# DinB-like domain-containing protein: a binder examined mutant by mutant

Our target is a DinB-like domain-containing protein from Bacillales, and our binder is a 64-residue miniprotein.

Target sequence: MKSEKIDFYFHKLQQQREAFYHKLSINEIGAWVKPKPDKWSVGETLYHLVLMVRMFRRFSGLYIPVMTPVAHLRKNKAYQTEIHDIYKEYNQKKRKPMKAPFVIDPPAELENKRSIEEIKKMLEEETNQLISLTSHVDERIAGQIYYPDPIAHYPNLIQCIHLLAIHENHHYKLVEEYFDMGI

Starting binder sequence: DDDDSDVDRLERKLLEAISDLFKRIAEYVANNPNASRRERRLAAILDFGSNFGQSAAQGGRDFR

Structure prediction before any mutation:
């Protein structure tokens, strides 16, 4: 990994997953149990994370090669390596009716289509492919590849990997809250 | 404070144009009944890239 910061955020993301999997095991949480009728099961939550990583990987596979030349023109400029607290920003705004992007929603009847172990393997595989995709990007270049997302205030590649870790941990905390999981 | 200043004014205009282009492509494909499966997949990928922050924030909420 050429970028120490990208490597750091992937390790953080993987540590958060392992801690979550451990908590699921010791609390004996059933993968397909819904904590409430309007809440995702663990399996649905993990599949949502698969879709987020997959879509980001697919976009980045196209975007990184295209924007790398542009980033080289700026490689000596300052850049941030941390994303702002996107959830705090969202919570400060008044709630509006919002439609979840269907491309990242877990499919209906997922428990009839996939085992929890398949979903965990899918998440690991998507993450490993994203690690491979980003492993050769120099950190100064990664810090200048800005994604075209106005909502996140145009984060660079490093900040995007940080956001993936934050997003996954947010879901882990929701599951822990809904299932009243211990420390 | 201008915490967005890690992207200069000209690059911000470029990124706004890229974001708008990807959203327009996604909308065009969504409204085209003759769009192929590959075109629809590509449009969804481009739309995701311009909405990554919203996808993360909304995906952090349980909609069921």
């Amino acid at each position: 990994m050429k970028s120490e910061k990208i490597d750091f955020y992937f390790h953080k993301l993987q540590q958060q997953r392992e801690a979550f999997y451990h908590k699921l095991s010791i609390n004996e949480i059933g993968a397909w149990v819904k904590p409430k009728p309007d809440k995702w099961s663990v399996g649905e939550t993990l599949y949502h994370l698969v879709l987020m990583v997959r879509m980001f990987r697919r976009f980045s596979g196209l975007y990184i090669p295209v924007m790398t030349p542009v980033a080289h023109l700026r490689k000596n400029k300052a850049y941030q390596t941390e994303i702002h607290d996107i959830y705090k920003e969202y919570n400060q705004k008044k709630r509006k009716p919002m439609k979840a992007p269907f491309v990242i929603d877990p499919p209906a009847e997922l428990e009839n289509k996939r085992s929890i172990e398949e979903i965990k393997k899918m998440l690991e595989e998507e993450t490993n492919q994203l690690i491979s995709l980003t492993s050769h990007v120099d950190e100064r270049i990664a810090g200048q590849i800005y994604y075209p997302d106005p909502i996140a205030h145009y984060p660079n590649l490093i900040q995007c990997i940080h956001l993936l870790a934050i997003h996954e941990n947010h879901h882990y905390k929701l599951v822990e809250e809904y299932f009243d999981m211990g420390i | 404070d201008d915490d967005d200043s890690d992207v200069d004014r000209l690059e911000r205009k470029l990124l706004e144009a890229i974001s708008d282009l990807f959203k327009r492509i996604a909308e065009y494909v969504a409204n085209n009944p003759n769009a192929s499966r590959r075109e629809r997949r590509l449009a969804a990928i481009l739309d995701f890239g311009s909405n990554f922050g919203q996808s993360a924030a909304q995906g952090g909420r349980d909609f069921r």

Nothing here was measured in a laboratory: the structures and every effect on binding are computed predictions.

## Along helix 2

The starting sequence is our first working design. The first mutant carries A44N/S55T/A56M/R64K. In helix 2, A44 sits near the target's M55 and V103, S55 rests on M52, and A56 lies against L163 and H167 while its backbone hydrogen-bonds to Y87. In the C-terminal tail, R64 covers D38 and W40. By the score, the mutant is level with its parent, so the working design stays as it was. M56 adds contacts with M52 and L164, and T55 reaches P101 and I104, but K64 loses most of the tail's contact. Gains in the helix may offset that loss.

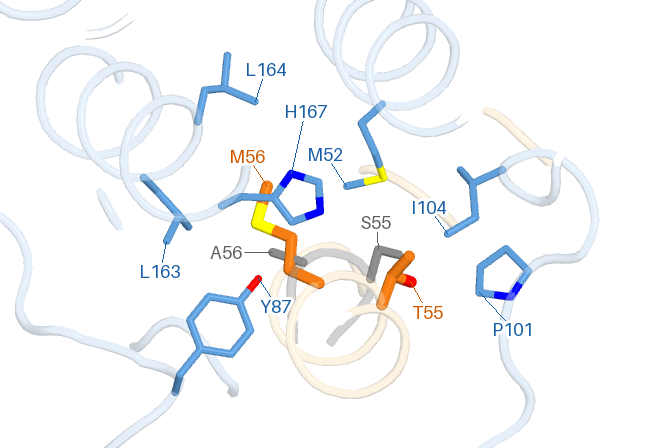
Close-up of A56M and S55T near target residues M52, Y87, P101, I104, L163, L164 and H167, with the old side chain gray, the new one orange and the target blue. In every panel, a dashed line is a polar contact in that particular model; the description keeps to bonds found in a majority of the models.

Next comes I45M/F48N/Q54N/A56F. I45 lies against the target's M55, R58 and F59; F48 sits among M52, M55, F56 and I104; Q54 touches I151; A56 we have met. The modelled interaction gets much weaker, and none of the four is kept. N48 holds on to M55 alone. N54 gains a hydrogen bond to the backbone of M98, and F56 reaches M52 and L164, yet neither rescues the mutant. A likely contributor is the polar N48, a poor match for nonpolar surroundings.

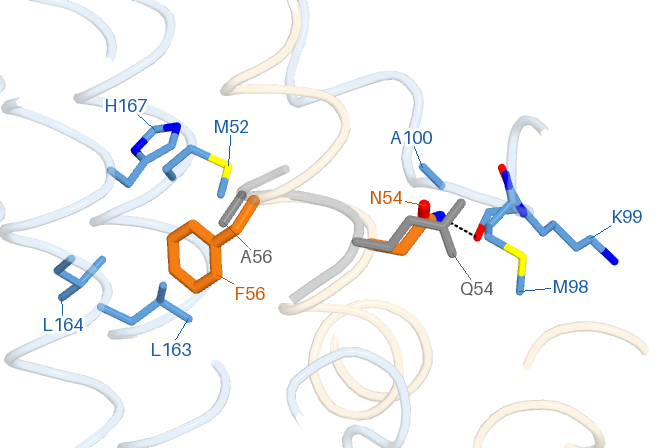
Close-up of A56F and Q54N with target residues M52, M98, K99, A100, L163, L164 and H167.

## Helix 1 and the two ends of the chain

Now we turn to helix 1, with E11I/R12S/L15F/S19Q. E11 forms a salt bridge with the target's R74, R12 brushes Y154, L15 lies on Y146 and Y154, and the S19 side chain hydrogen-bonds to the backbone of P148. This mutant is far inferior by the score, and the working design is unchanged. I11 still touches R74 and adds V70, but it has no charge to pair with the arginine. S12 has no lasting contact, F15 only grazes Y63 and Y146, and Q19 loses the hydrogen bond. Losing the E11 charge probably hurts, though four substitutions changed together.

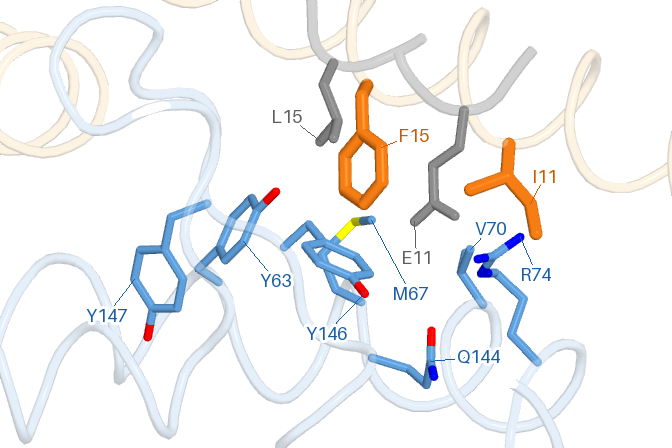
Close-up of L15F and E11I with target residues Y63, M67, V70, R74, Q144, Y146 and Y147.

The next mutant is D4Y/V7L/E16K/D62R. In the N-terminal loop, D4 and V7 have no steady contact. E16 in helix 1 is close to the target's Y154, and D62 in the tail hydrogen-bonds to the backbones of K39 and W40. The modelled interaction gets plainly stronger, so all four substitutions enter the working design. Y4 now meets H84 and H153, L7 covers Y146 and Y154, K16 touches P150, and R62 trades its predecessor's contacts for a salt bridge with D105. The new nonpolar contact from the N-terminal loop may well help, but the four are not separated.

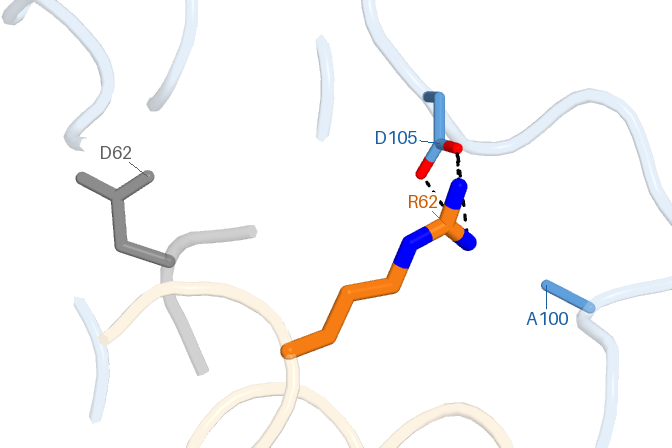
Close-up of D62R with target residues A100 and D105, the old binder laid onto the new pose.

On that background we try L7A/F22A/N51K/Q54M. L7 touches the target's Y146 and Y154, F22 in helix 1 lies on F59 and P148, N51 meets F102, and Q54 hydrogen-bonds to Y90. The score hardly moves, and the working design stands. The binder shifts in the model: A22 loses its contacts, A7 moves to L73 and R74, and Y4 leaves the histidines for R74 and K77. M54, meanwhile, spreads over Y90, M98, A100 and I151. That broader nonpolar contact may compensate for the trimmed side chains.

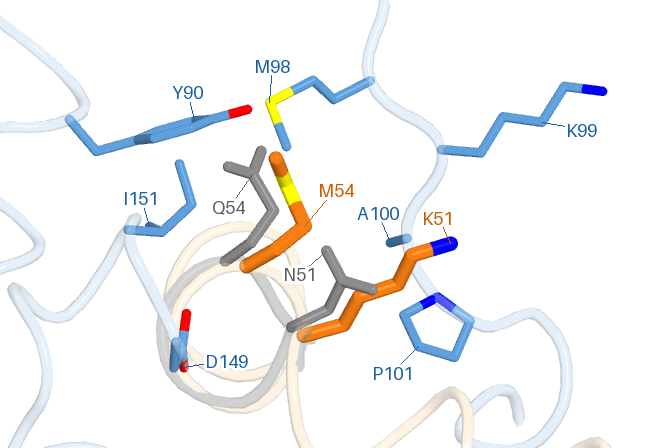
Close-up of Q54M and N51K with target residues Y90, M98, K99, A100, P101, D149 and I151.

## Large side chains and glycines

Next is D3G/L46K/F52N/G59R. The D3 backbone hydrogen-bonds to the target's Q80, L46 is near F59, and G59 is near H171. F52 sits among M52, F56, C160, L163 and L164, with its backbone bonded to D149. Predicted binding is much weaker, and nothing carries over. The model finds no trustworthy placement for this mutant, so its new contacts can't be read. Putting a polar asparagine where a phenylalanine met nonpolar neighbours is a plausible part of the trouble.

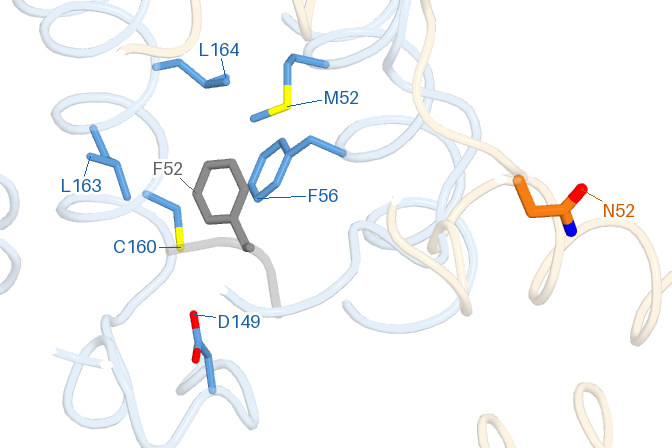
Close-up of F52N with target residues M52, F56, D149, C160, L163 and L164, the variant laid onto the earlier design's pose.

Then E11W/I18Y/S19Y/G53H. E11 pairs with the target's R74, I18 and S19 lie on P148, S19 also bonds to that residue's backbone, and the G53 backbone bonds to D149. The mutant is far inferior by the score, and the working design remains. Yet contacts multiply: W11 touches M67, V70, R74 and Y146, while H53 reaches I86, D149, I151, A152 and L163. What disappears is the E11 salt bridge, the S19 hydrogen bond and Y4's hold on H84 and H153. The binder also shifts, perhaps because so much bulk has been added.

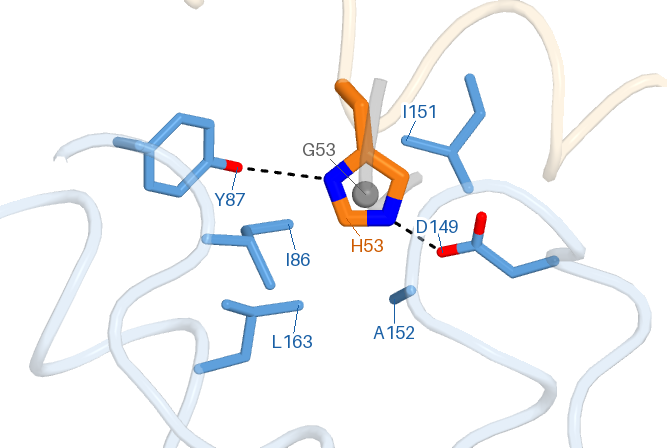
Close-up of G53H with target residues I86, Y87, D149, I151, A152 and L163.

Now E11D/L15F/F22Y/F52M, at positions whose contacts we already know. Again the modelled interaction gets much weaker, and all four are dropped. D11 keeps the salt bridge with R74, F15 adds the target's M67 to Y146 and Y154, and Y22 still lies on F59 and P148. The binder's new methionine at 52, however, loses the target's M52, L163 and L164. Without an aromatic ring, it may cover that nonpolar patch less well.

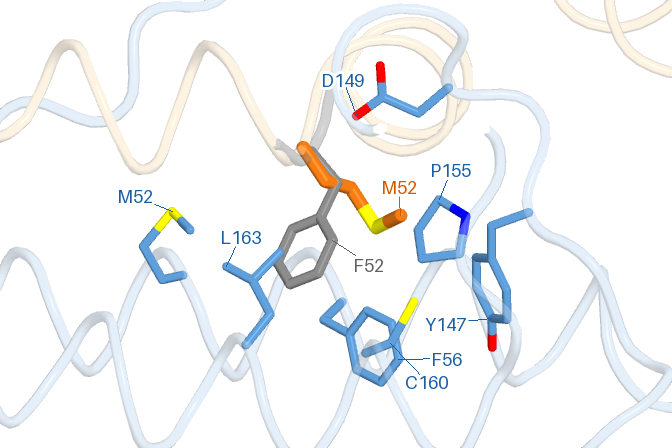
Close-up of F52M with target residues M52, F56, Y147, D149, P155, C160 and L163.

The following mutant is D6V/I45Y/G49K/F52W. The D6 backbone bonds to the target's R74, I45 lies on M55, R58 and F59, G49 passes close to F59, P148 and D149, and F52 is in its usual cluster. By the score it is much inferior, and the working design holds. Once more there is no reliable placement from which to read contacts. Three of the replacements are considerably larger than what they replace, so crowding is a reasonable suspicion, but only that.

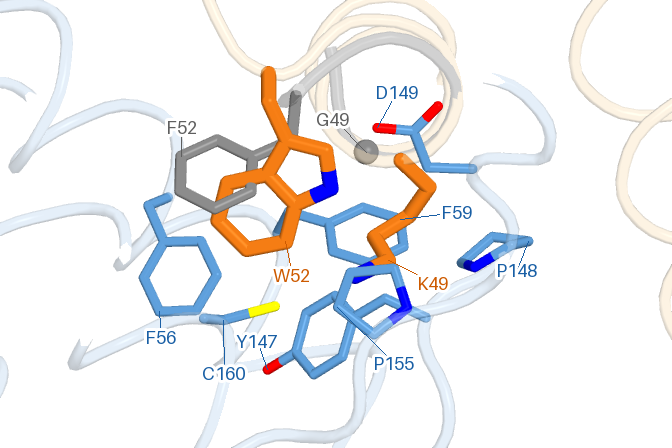
Close-up of F52W and G49K with target residues F56, F59, Y147, P148, D149, P155 and C160, the variant laid onto the earlier design's pose.

Next, Y4Q/L7W/F48V/F63L. Y4 touches the target's H84 and H153, L7 touches Y146 and Y154, F48 sits among M52, M55, F56, F102 and I104, and F63 in the tail grazes D38, K39, D105 and Y178. A large drop in predicted binding follows, and none of these is adopted. The pose is too uncertain to interpret. Valine is smaller than phenylalanine and has no ring, so lost coverage at 48 is one possible cause among four.

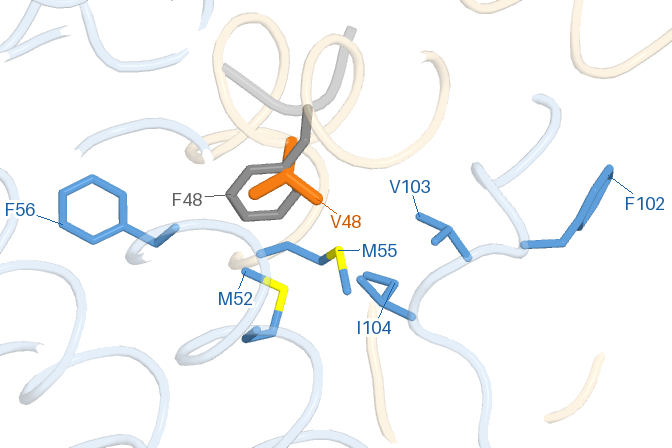
Close-up of F48V with target residues M52, M55, F56, F102, V103 and I104.

## The rim of helix 2 and the tail

Consider K16E/S50A/N51S/Q58E. K16 touches the target's P150, S50 skims P148, D149 and P150, N51 meets F102, and the Q58 side chain hydrogen-bonds to the backbone of M98. The result is a tie, and the working design stays put. E58 gives up its hydrogen bond and S51 most of its contact, while A50 behaves like S50. These rim positions may matter little. Note, too, that E16 restores the starting residue at no visible cost, so K16 has no clear claim to the earlier gain.

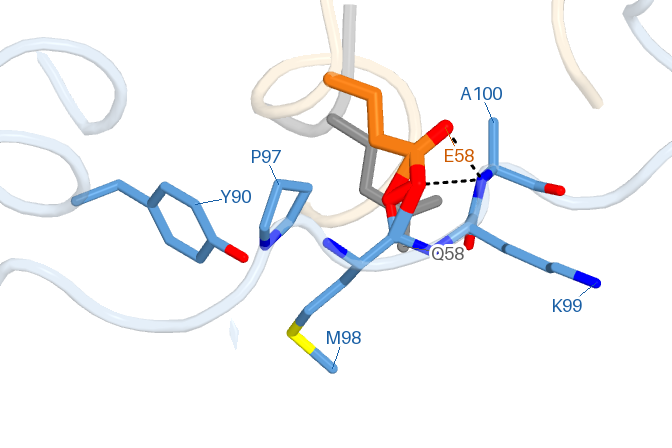
Close-up of Q58E with target residues Y90, P97, M98, K99 and A100.

Now L7T/L42Q/Q58L/R64F. L7 lies on the target's Y146 and Y154, L42 is near L62, Q58 bonds to the M98 backbone, and R64 sits close to the like-charged K39. The modelled interaction gets weaker, clearly though not drastically, and the working design is kept. T7 only skims R74 and K77, Q42 and F64 have no steady contact, L58 moves to Y90, and Y4 leaves H84 and H153. The contacts don't single out a cause: L7A and Q58E lost similar contacts in mutants that held level.

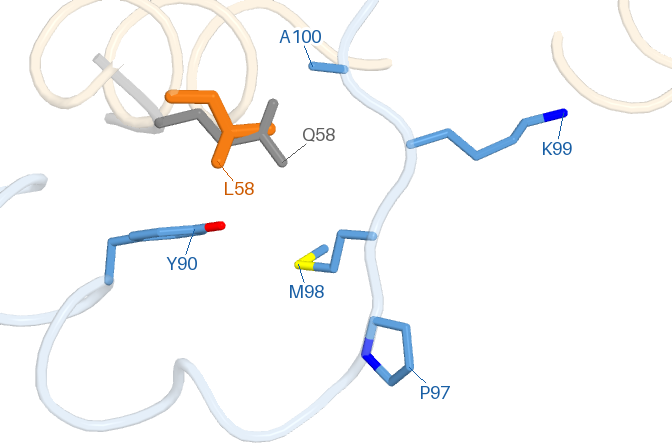
Close-up of Q58L with target residues Y90, P97, M98, K99 and A100.

Next, D6E/L46F/F48V/F52I. The D6 backbone bonds to the target's R74, L46 is near F59, and F48 and F52 occupy their familiar nonpolar sites. This one is inferior by a wide margin, and no substitution is retained. E6 touches nothing steadily, and F46 does settle on F59. V48 loses F102; I52 loses M52, C160 and L164. The binder shifts, and Y4 leaves the histidines. Swapping two aromatic rings for smaller side chains probably costs nonpolar coverage.

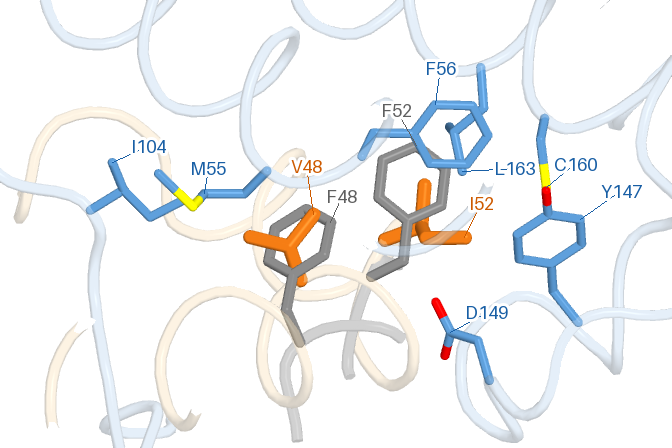
Close-up of F52I and F48V with target residues M55, F56, I104, Y147, D149, C160 and L163.

## Both helices and both loops

The next mutant combines D6G/L15Y/A56I/F63Q. D6 bonds through its backbone to the target's R74, L15 touches Y146 and Y154, A56 touches L163 and H167, and F63 grazes the K39 region. By the score the mutant is plainly superior, and all four join the working design. Y15 adds M67, and I56 adds M52 and Y87. The Q63 backbone bonds to K39, with W40 alongside, and S5 now bonds to the backbone of H153. F52 loses its backbone bond to D149, so not every change is a gain. The extra nonpolar contact from I56 is a likely help, but it isn't isolated.

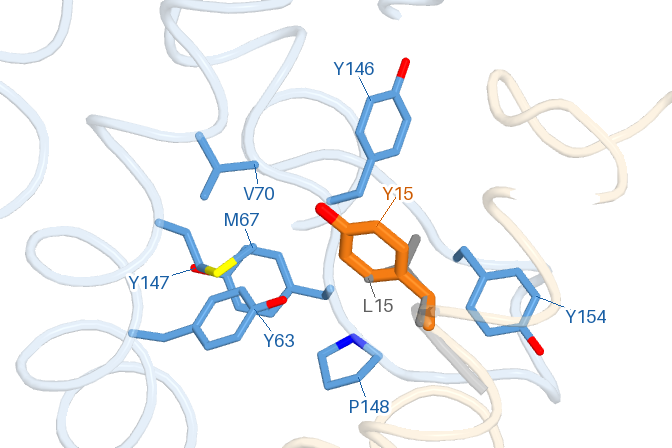
Close-up of L15Y with target residues Y63, M67, V70, Y146, Y147, P148 and Y154.

From there, G6V/S19K/I45D/I56Y. G6 is near the target's R74, Q80 and Y146, S19 bonds to the P148 backbone, I45 lies on R58 and F59, and I56 touches M52, Y87, L163 and H167. Predicted binding falls sharply, and the working design stands. Y56 still finds M52, L163 and H167 and adds L164. But D45 no longer covers F59, K19 loses the hydrogen bond, and Y4 loses H84, E89 and H153. A charged aspartate is a poor stand-in for isoleucine against F59, which may explain part of the fall.

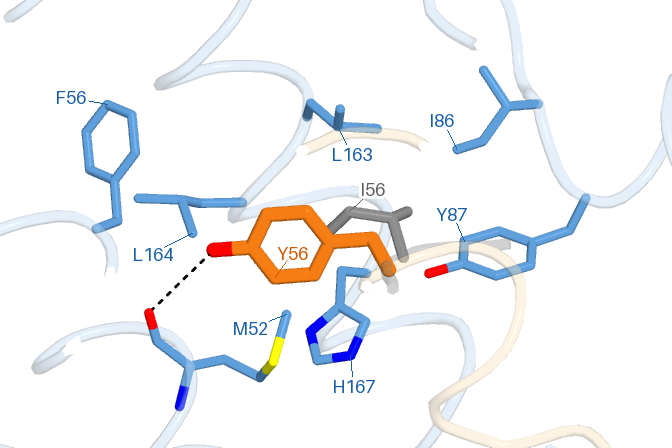
Close-up of I56Y with target residues M52, F56, I86, Y87, L163, L164 and H167.

Next, D2S/R12K/F48I/R62Y. D2 hydrogen-bonds to the target's H153, R12 touches Y154, F48 sits among M52, M55, F56 and I104, and R62 forms a salt bridge with E44 beside W40. The mutant is inferior by the score, a plain loss rather than a large one, and nothing is carried forward. I48 keeps only M55, S2 and Y62 have just light contact, and K12 behaves like R12. Tyrosine can't replace the salt bridge at 62, which is one likely cost.

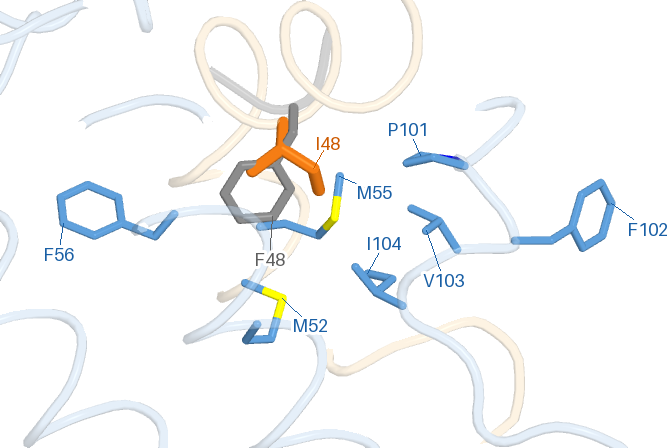
Close-up of F48I with target residues M52, M55, F56, P101, F102, V103 and I104.

Finally, S5A/A44V/D47L/F48Y. The S5 side chain bonds to the backbone of the target's H153, A44 is near M55 and P101, D47 touches F102, and F48 is where we left it. The modelled interaction gets plainly weaker, and the working design is unchanged. V44 gains firmer contact with M55 and F102, and Y48 bonds to the F102 backbone but loses M52 and F56. Alanine at 5 has no side-chain group to make the old hydrogen bond, which probably contributes.

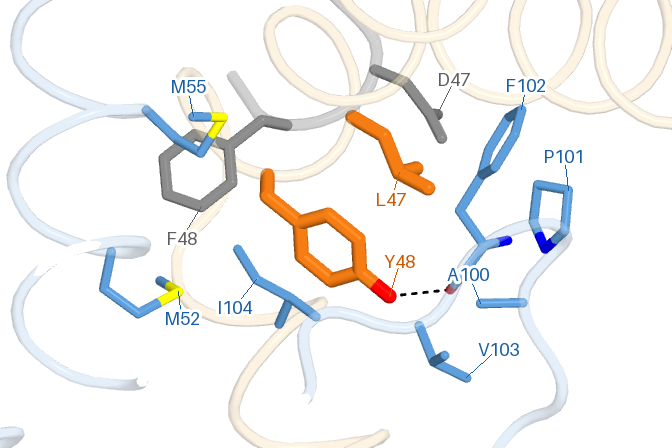
Close-up of F48Y and D47L with target residues M52, M55, A100, P101, F102, V103 and I104.

The overall best is therefore the D6G/L15Y/A56I/F63Q mutant, built on D4Y/V7L/E16K/D62R. It is predicted to bind plainly better than the starting design.

Final binder sequence: DDDYSGLDRLERKLYKAISDLFKRIAEYVANNPNASRRERRLAAILDFGSNFGQSIAQGGRRQR

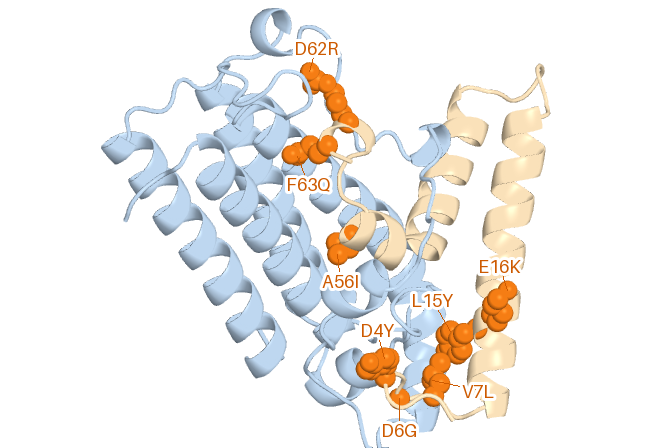
The whole final complex, with the target pale blue, the binder pale orange and the side chains that differ from the start shown as orange spheres.

## What this target wants from a binder

The predictions favor a nonpolar helix 2. Phenylalanine at 48 and 52 faces the target's M52, F56 and their neighbours, and every mutant that replaces either one scores worse, whether the newcomer is polar, smaller or, at 52, larger. Those substitutions always came in company, so the pattern is suggestive, not proof. Isoleucine at 45 looks similar, with methionine, tyrosine and aspartate all in losing mutants. At 56, isoleucine belongs to the best design, methionine to a level mutant, and phenylalanine and tyrosine to poor ones: a medium-sized nonpolar side chain seems the safer choice.

On helix 1, the predictions favor glutamate at 11 opposite R74 and serine at 19 bonding to the P148 backbone. Aspartate at 11 kept the salt bridge in a mutant that still failed, so charge alone isn't a guarantee. Tyrosine at 15 suits the best design, while phenylalanine appears only in losing company.

At the ends, tyrosine at 4 near H84 and H153, serine at 5 and arginine at 62 are worth keeping. Positions 16, 51 and 54 look more forgiving, although asparagine at 54 appeared in a poor mutant. What to avoid, on this evidence, is polar or charged groups against the nonpolar patch, and bulk at glycines 49, 53 and 59. Above all, more contacts did not reliably mean stronger predicted binding.